# A minibinder for the cleft of a Hyphomicrobiales lysozyme

A glutamate at the end of a helix marks the binding site on this lysozyme from Hyphomicrobiales, with a short sheet and several glycine-rich loops around it. All structures and outcomes here are computational predictions that have not been tested experimentally.

Target sequence: MSKRAKMALAGAATAVALATGALIKPWEGQELVAYRDAIGVLTICYGETKGVTPGQRATPAQCERMLAERVQRDFYEPLRQCIAGFDLKPVSWQAAAISLSYNVGVAAVCRSTAARLAREGKYRESCEAMTAFNRAGGKVLRGLVLRRENGDATRIGERELCLEGLR

Starting binder, 63 residues: MKILEVFLVETPSGKYRVIARLENFPSQTPYGGIYNVQNNLPEEEAREVYEELREELEETLRQ

A model of the two together, with the target as the first chain:
């Protein structure tokens, strides 16, 4: 039982709102000033790279709107297309899948064991299977394990939220 | 997926991001095809993650 995950579930009206508010925003962090990463890609807010210009600034409200629109358009909608009955599945599972796809890509989620299990109605097993996405190259990374599983002292884990909504 | 490049990025807020180019990583993520390994980290933690991935990359290059 996770009190913070229970509160997040109670406070969100949609899977997109739940994913953005409880998972994506805390793990991605917010940058109000555009910056170039190490390969020269301009980035702002919660990782937005499309349409970013040098010197661009955003307010927190602008960042939140950009994230919600991006997640709705480029993650939620494509997941609905590749996972039949997506909207009928538990909202906590939907939010975890959306958050996972933001990190690893929609295609990876669509072809995952987690997606197969969810199509079979095996939601607890699907929540667990999402945690397999914890590597960069051949190495399991502690920070990815935390994000995938139970989070840390201040941030909710994807599995933590996923399972709490199935109680 | 093999690590092809790894980078440590300081952001304007004073936090750190570790990013990697992975072989065949999908371009559909918000970061334009670059894998955002971990975000929103204090410097010390980010450097530890970065060094761990550098070791993996160096090991791969020797093969």

That glutamate, target Glu28, starts out hydrogen-bonded to binder Tyr31, Asn36 and Asn39. Each design is made from the best design so far and compared with it, and mutations carry forward only where stated.

## The binder's sheet and helix

The p.Thr11Asp/p.Gln28Phe variant is predicted to be a much weaker binder than the starting design. Binder Thr11 originally hydrogen-bonds to target Glu31, and binder Gln28 to the backbone of target Ala107. The variant cannot be placed reliably, so its contacts are unknown. Aspartate may repel Glu31, but either mutation could be responsible.

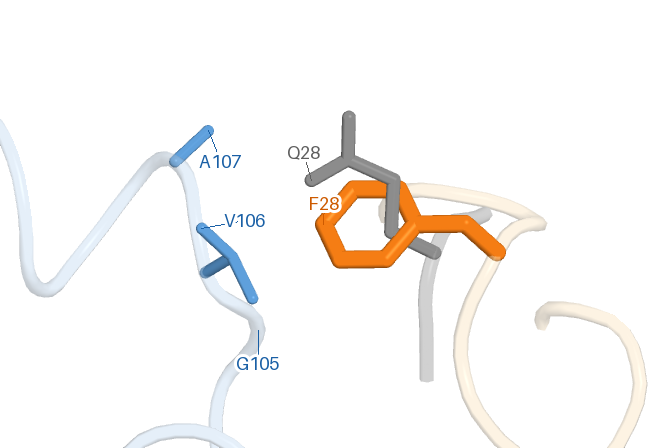
p.Gln28Phe near target Gly105, Val106 and Ala107, with the old side chain gray, the new one orange and target residues blue. Only one of the repeated predictions is pictured each time, with dashes for its possible hydrogen bonds; the discussion ignores those that don't recur across predictions.

Consider p.Glu52Asp/p.Leu53Phe, in the binder's helix. Predicted affinity is lowered. Phenylalanine keeps the leucine's contact with target Leu141 and reaches target Ala136, which binder Val37 loses. The shorter aspartate gives up the glutamate's packing against target Lys139 and Leu141, which may outweigh anything the ring adds.

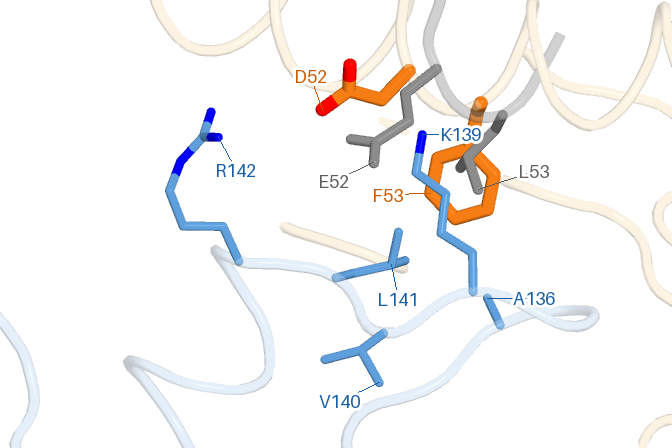
p.Glu52Asp/p.Leu53Phe beside target Ala136, Lys139, Leu141 and Arg142.

What p.Val9Ser/p.Gln38Pro does is sharply reduce predicted binding. In the first strand, serine gains a hydrogen bond to the backbone of target Ala38 but loses valine's packing against target Tyr35 and Asp37. Proline still meets target Gly143, yet it may distort the third strand, where binder Asn36 loses its bond to target Glu28.

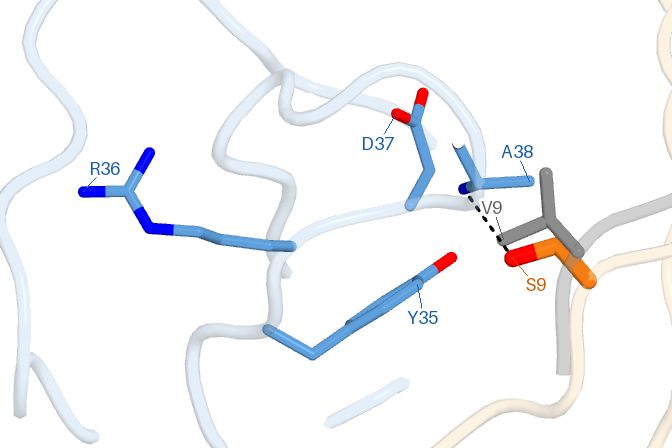
p.Val9Ser beside target Tyr35, Asp37 and Ala38.

The p.Tyr35Trp/p.Glu56Asp variant is a stronger binder in the prediction, and both mutations carry forward. In the third strand, tyrosine lies against target Asn103 and Ala136; tryptophan keeps Ala136, reaches target Leu144 and hydrogen-bonds to the Asn103 backbone. The helix aspartate retains a bond to the backbone of target Gly138 but packs less. The larger indole plausibly supplies the gain, though it is not tested alone.

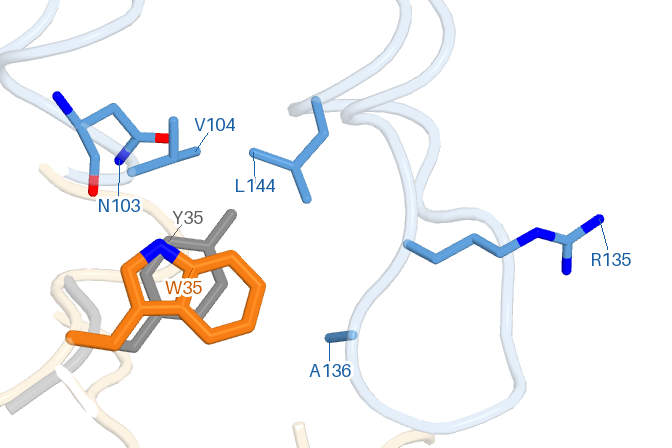
p.Tyr35Trp among target Asn103, Ala136 and Leu144.

Consider p.Asn36Gly, next along that strand. Computed affinity is raised, and the glycine is kept. The side-chain bond to target Glu28 disappears, the backbone bond to target Asn103 survives, and binder Asn40 settles against Glu28. Removing the side chain may relieve crowding or let the backbone fit the cleft more comfortably.

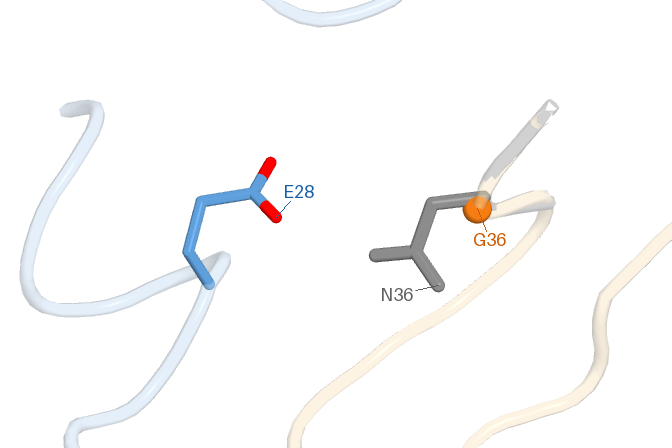
p.Asn36Gly beside target Glu28.

What p.Val9Thr does is reduce modelled binding. Threonine, similar to valine in shape, still contacts target Tyr35 and Asp37 and exchanges packing against target Ala38 for a hydrogen bond to its backbone. That bond may not repay the cost of taking a hydroxyl out of water.

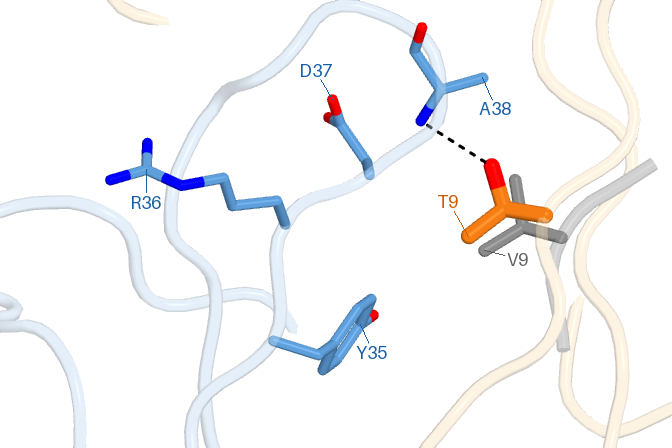
p.Val9Thr against target Tyr35, Asp37 and Ala38.

The p.Ile19Ser/p.Gln38Glu variant is predicted to bind more strongly and becomes the best design so far. In the second strand, serine gives up isoleucine's contact with target Asp37, while glutamate in the third rests against target Gly143 just as glutamine does. Binder Asp56 regains a bond to target Gly138 that lapsed with the glycine mutation, but the contacts do not clearly explain the gain.

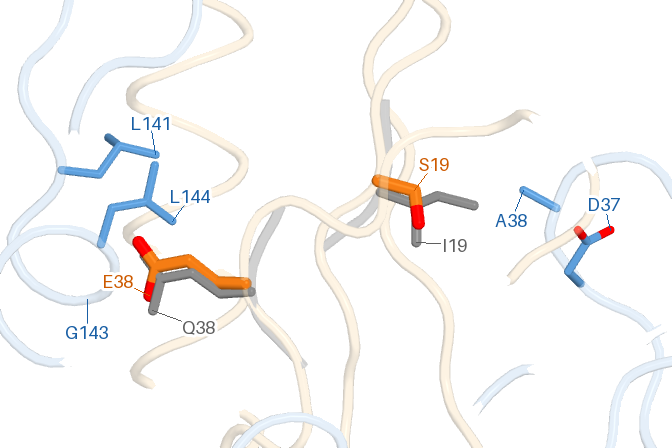
p.Ile19Ser/p.Gln38Glu with target Asp37, Ala38, Gly143 and Leu144.

## The binder's loops and neighbouring strands

Consider p.Ile3Leu/p.Phe7Leu, near the binder's N-terminus. Expected affinity is lowered. Binder Leu3 meets target Ala136 and Gly137 as isoleucine does, but binder Leu7 keeps only target Ala38, losing the ring's contact with target Ile39. Reduced hydrophobic cover is a plausible cause, although the mutations are not separated.

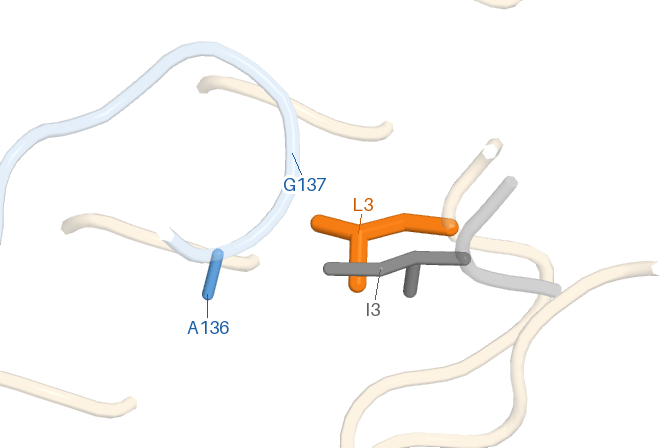
p.Ile3Leu beside target Ala136 and Gly137.

What p.Ile3Val/p.Tyr31Arg does is greatly reduce predicted binding. Binder Tyr31 hydrogen-bonds to target Glu28, lies against target Thr43, Tyr46 and Gly47, and pairs backbone to backbone with Gly47. Arginine merely grazes target Val41, and valine loses isoleucine's contact with target Ala136. Vacating the tyrosine's site probably accounts for much of the drop.

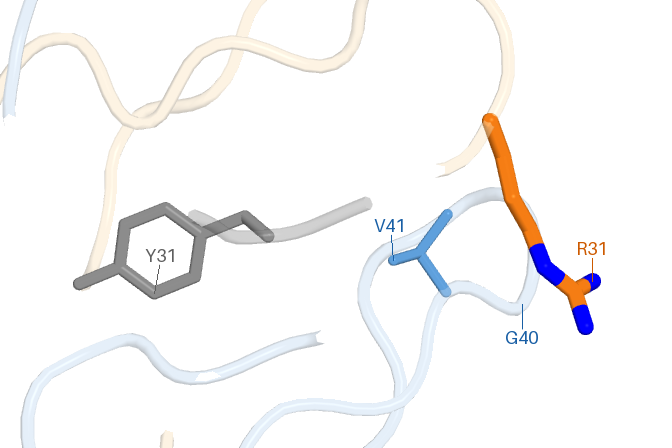
p.Tyr31Arg near target Gly40 and Val41, with the old binder superimposed on the new pose.

The p.Pro30Glu variant is modelled as a weaker binder than the best design so far. Proline sits against target Gly47 and Tyr102, whereas glutamate finds no lasting partner, and binder Tyr31 loses its bond to target Glu28. The rigid ring may both provide packing and hold its neighbour in position.

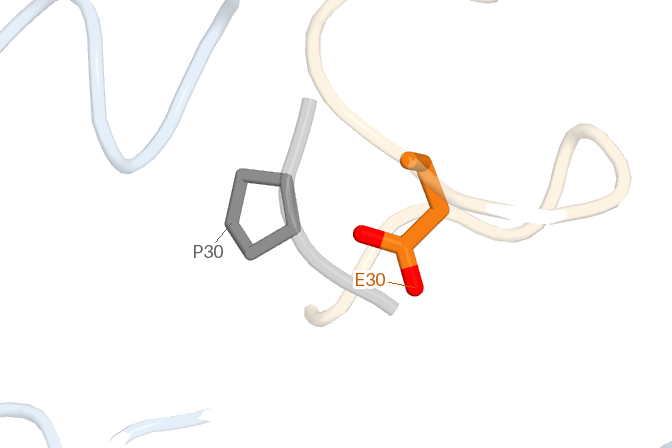
p.Pro30Glu, with the old binder superimposed on the new pose and no target residue near enough to show.

Consider p.Val9Trp/p.Val37Trp, both in the binder's sheet. Predicted affinity falls steeply. Binder Trp9 adds target Ala38 to its Asp37 contact, and binder Trp37 presses against target Ala136, Leu141 and Leu144, which valine only brushes. However, binder Tyr31 and Asp56 lose their bonds to the target backbone, suggesting that the added bulk shifts the binder.

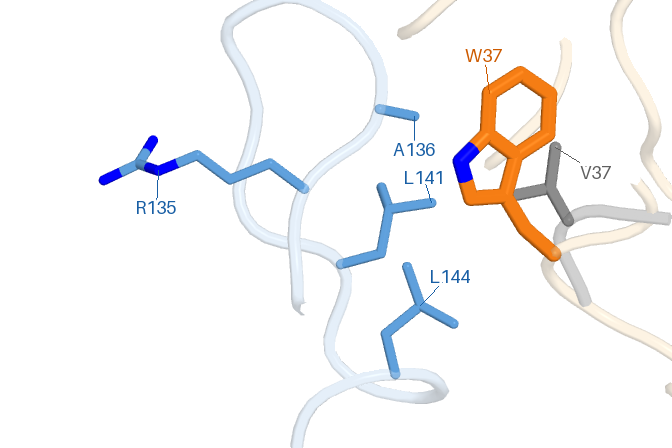
p.Val37Trp against target Ala136, Leu141 and Leu144.

What p.Pro12Thr does is reduce computed binding. In the loop after the first strand, threonine preserves proline's packing against target Val33 and Tyr35 and adds hydrogen bonds to target Glu31 and the Val33 backbone. Farther away, the backbone bonds from binder Gln28 to target Arg70 and from binder Tyr31 to target Gly47 vanish. Proline's stiffness may help set the overall pose.

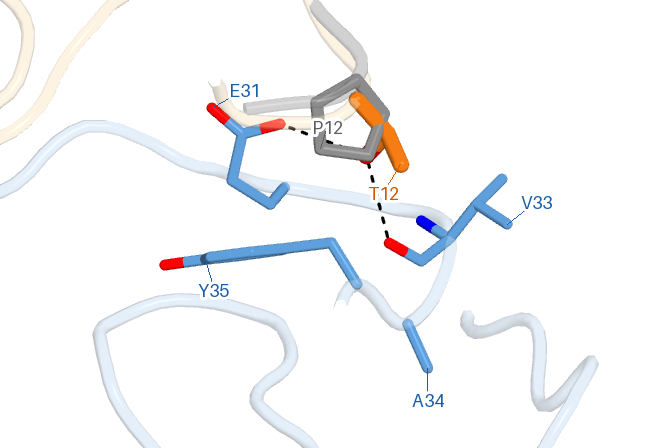
p.Pro12Thr beside target Glu31, Val33 and Tyr35.

The p.Tyr31His variant is predicted to be a weaker binder. Histidine keeps the hydrogen bond to target Glu28 and still touches target Gly47, but loses the backbone pairing there and the packing against target Thr43 and Tyr46. Bonding to the glutamate appears insufficient without tyrosine's larger ring.

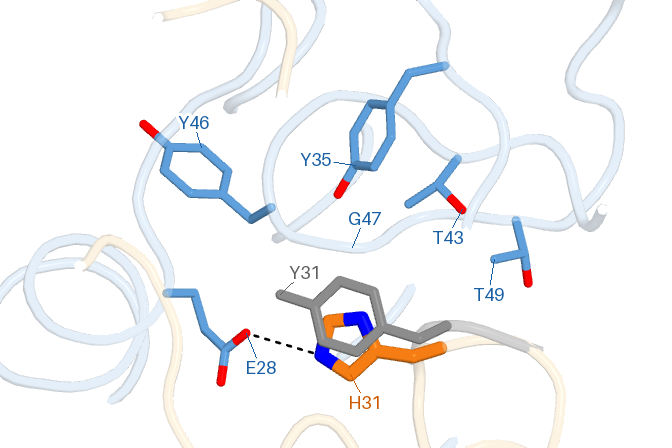
p.Tyr31His among target Glu28, Thr43, Tyr46 and Gly47.

Consider p.Pro30His/p.Tyr31Arg. Relative to the best design so far, modelled affinity is lowered. Histidine stays against target Tyr102 and bonds to its backbone, and arginine forms a salt bridge with target Glu28. Neither keeps the original contact with target Gly47, and the tyrosine's other packing is gone too, a loss the new polar contacts seem unable to offset.

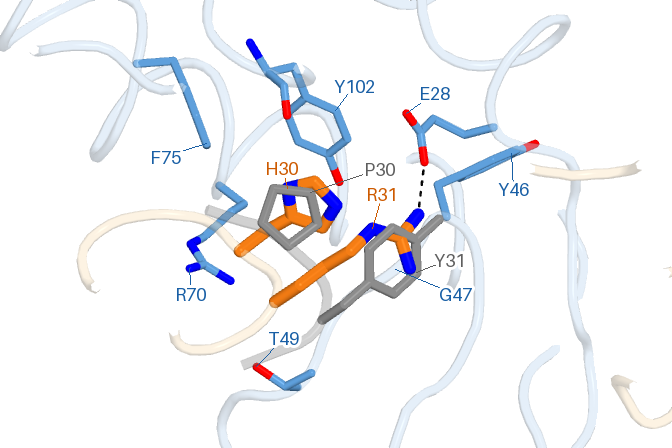
p.Pro30His/p.Tyr31Arg among target Glu28, Tyr46, Gly47 and Tyr102.

## The edges of the interface

What p.Asn40Ser does is leave predicted binding about as it was. Asparagine, in the loop before the binder's helix, bonds to the backbone of target Pro26 and rests against target Glu28 and Gly29. The shorter serine only skims Glu28 and Gly29, so these contacts appear to contribute little.

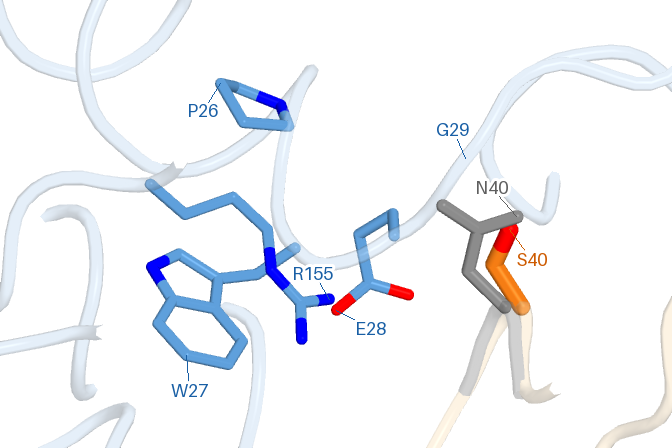
p.Asn40Ser near target Pro26, Glu28 and Gly29.

The p.Glu52Gln/p.Asp56Tyr variant is essentially no different in computed binding. Glutamine contacts target Lys139 as glutamate does. Tyrosine trades aspartate's bond to target Gly138 and contact with Lys139 for packing against target Gly137. The helix does not seem to need these negative charges, despite the nearby lysine.

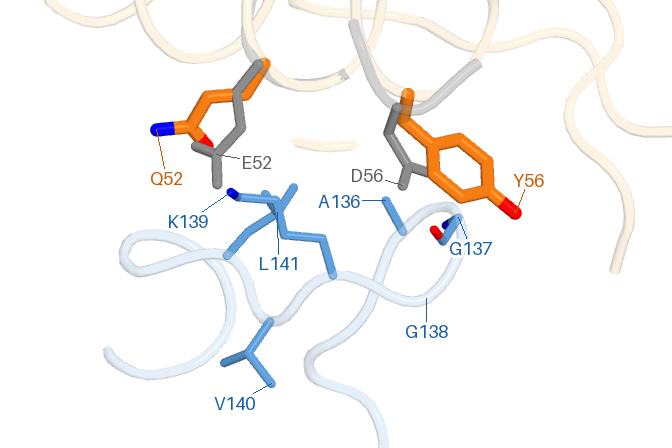
p.Glu52Gln/p.Asp56Tyr along target Gly137, Gly138 and Lys139.

Consider p.Val49Ile, also in the helix. Expected affinity is neither clearly raised nor lowered. Both side chains make only glancing contact with target Leu141, so the extra carbon probably buries little new surface.

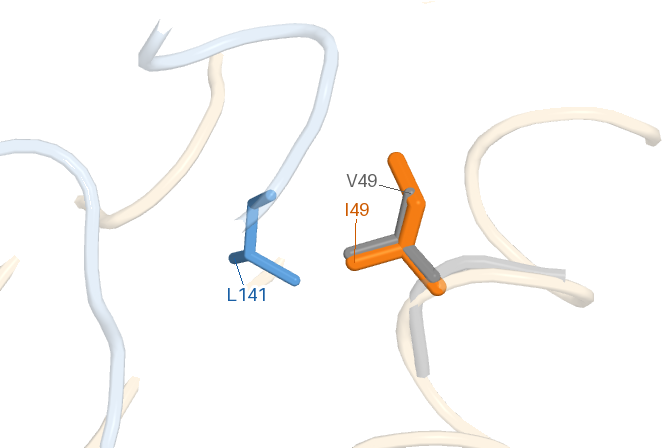
p.Val49Ile near target Leu141.

What p.Val9Ala/p.Glu38Met does is reduce predicted binding. Methionine extends glutamate's contact with target Gly143 to Leu141 and Leu144, but alanine loses valine's hold on target Asp37. The binder's backbone bonds to target Arg70 and Gly47 also disappear. Either mutation may be disturbing the wider fit.

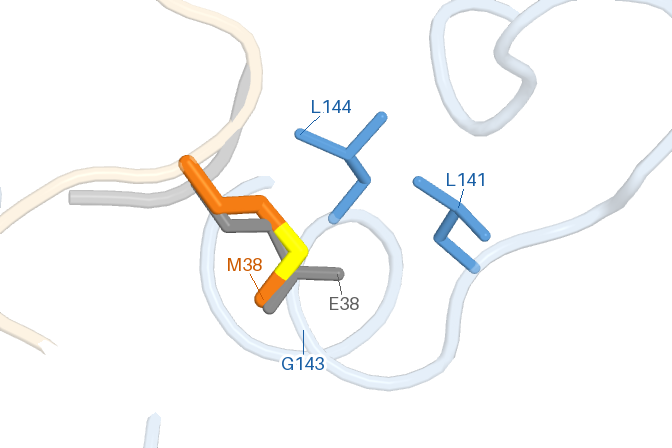
p.Glu38Met beside target Leu141, Gly143 and Leu144.

## The interface as a whole

The best design overall is p.Ile19Ser/p.Tyr35Trp/p.Asn36Gly/p.Gln38Glu/p.Glu56Asp. It is predicted to bind far better than the starting design, and its interface is modelled with confidence.

Final sequence: MKILEVFLVETPSGKYRVSARLENFPSQTPYGGIWGVENNLPEEEAREVYEELREDLEETLRQ

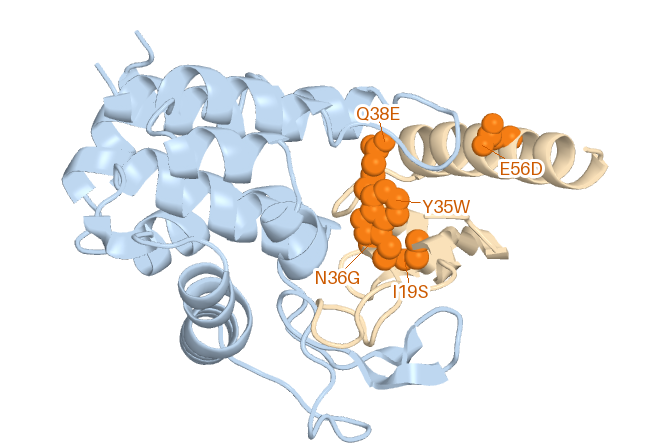
The final complex, with the target pale blue, the binder pale orange and side chains that differ from the start as orange spheres.

The predictions favor a binder loop with rigid Pro30 against target Gly47 and Tyr102, followed by Tyr31, which combines aromatic packing with a hydrogen bond to target Glu28. In the binder's third strand they favor a large aromatic, Trp35, reaching target Ala136 and Leu144, beside a minimal Gly36 whose backbone bonds to target Asn103. Of the retained mutations, only the glycine is tested alone.

Along the binder's first strand and the loop after it, they favor compact, nonpolar Val9 and Pro12, and possibly the ring of Phe7. Binder positions 40, 49, 52 and 56 tolerate the replacements tried.

The predictions disfavor exchanging close nonpolar packing for polar contacts, placing tryptophans at both binder positions 9 and 37, and, less certainly, putting proline in the third strand or an acid opposite target Glu31. Designs that gain local contacts while losing the backbone bonds to target Gly47 or Arg70 repeatedly fare worse, so preserving the seating of the binder loop spanning positions 28 to 31 appears to matter more than adding contacts.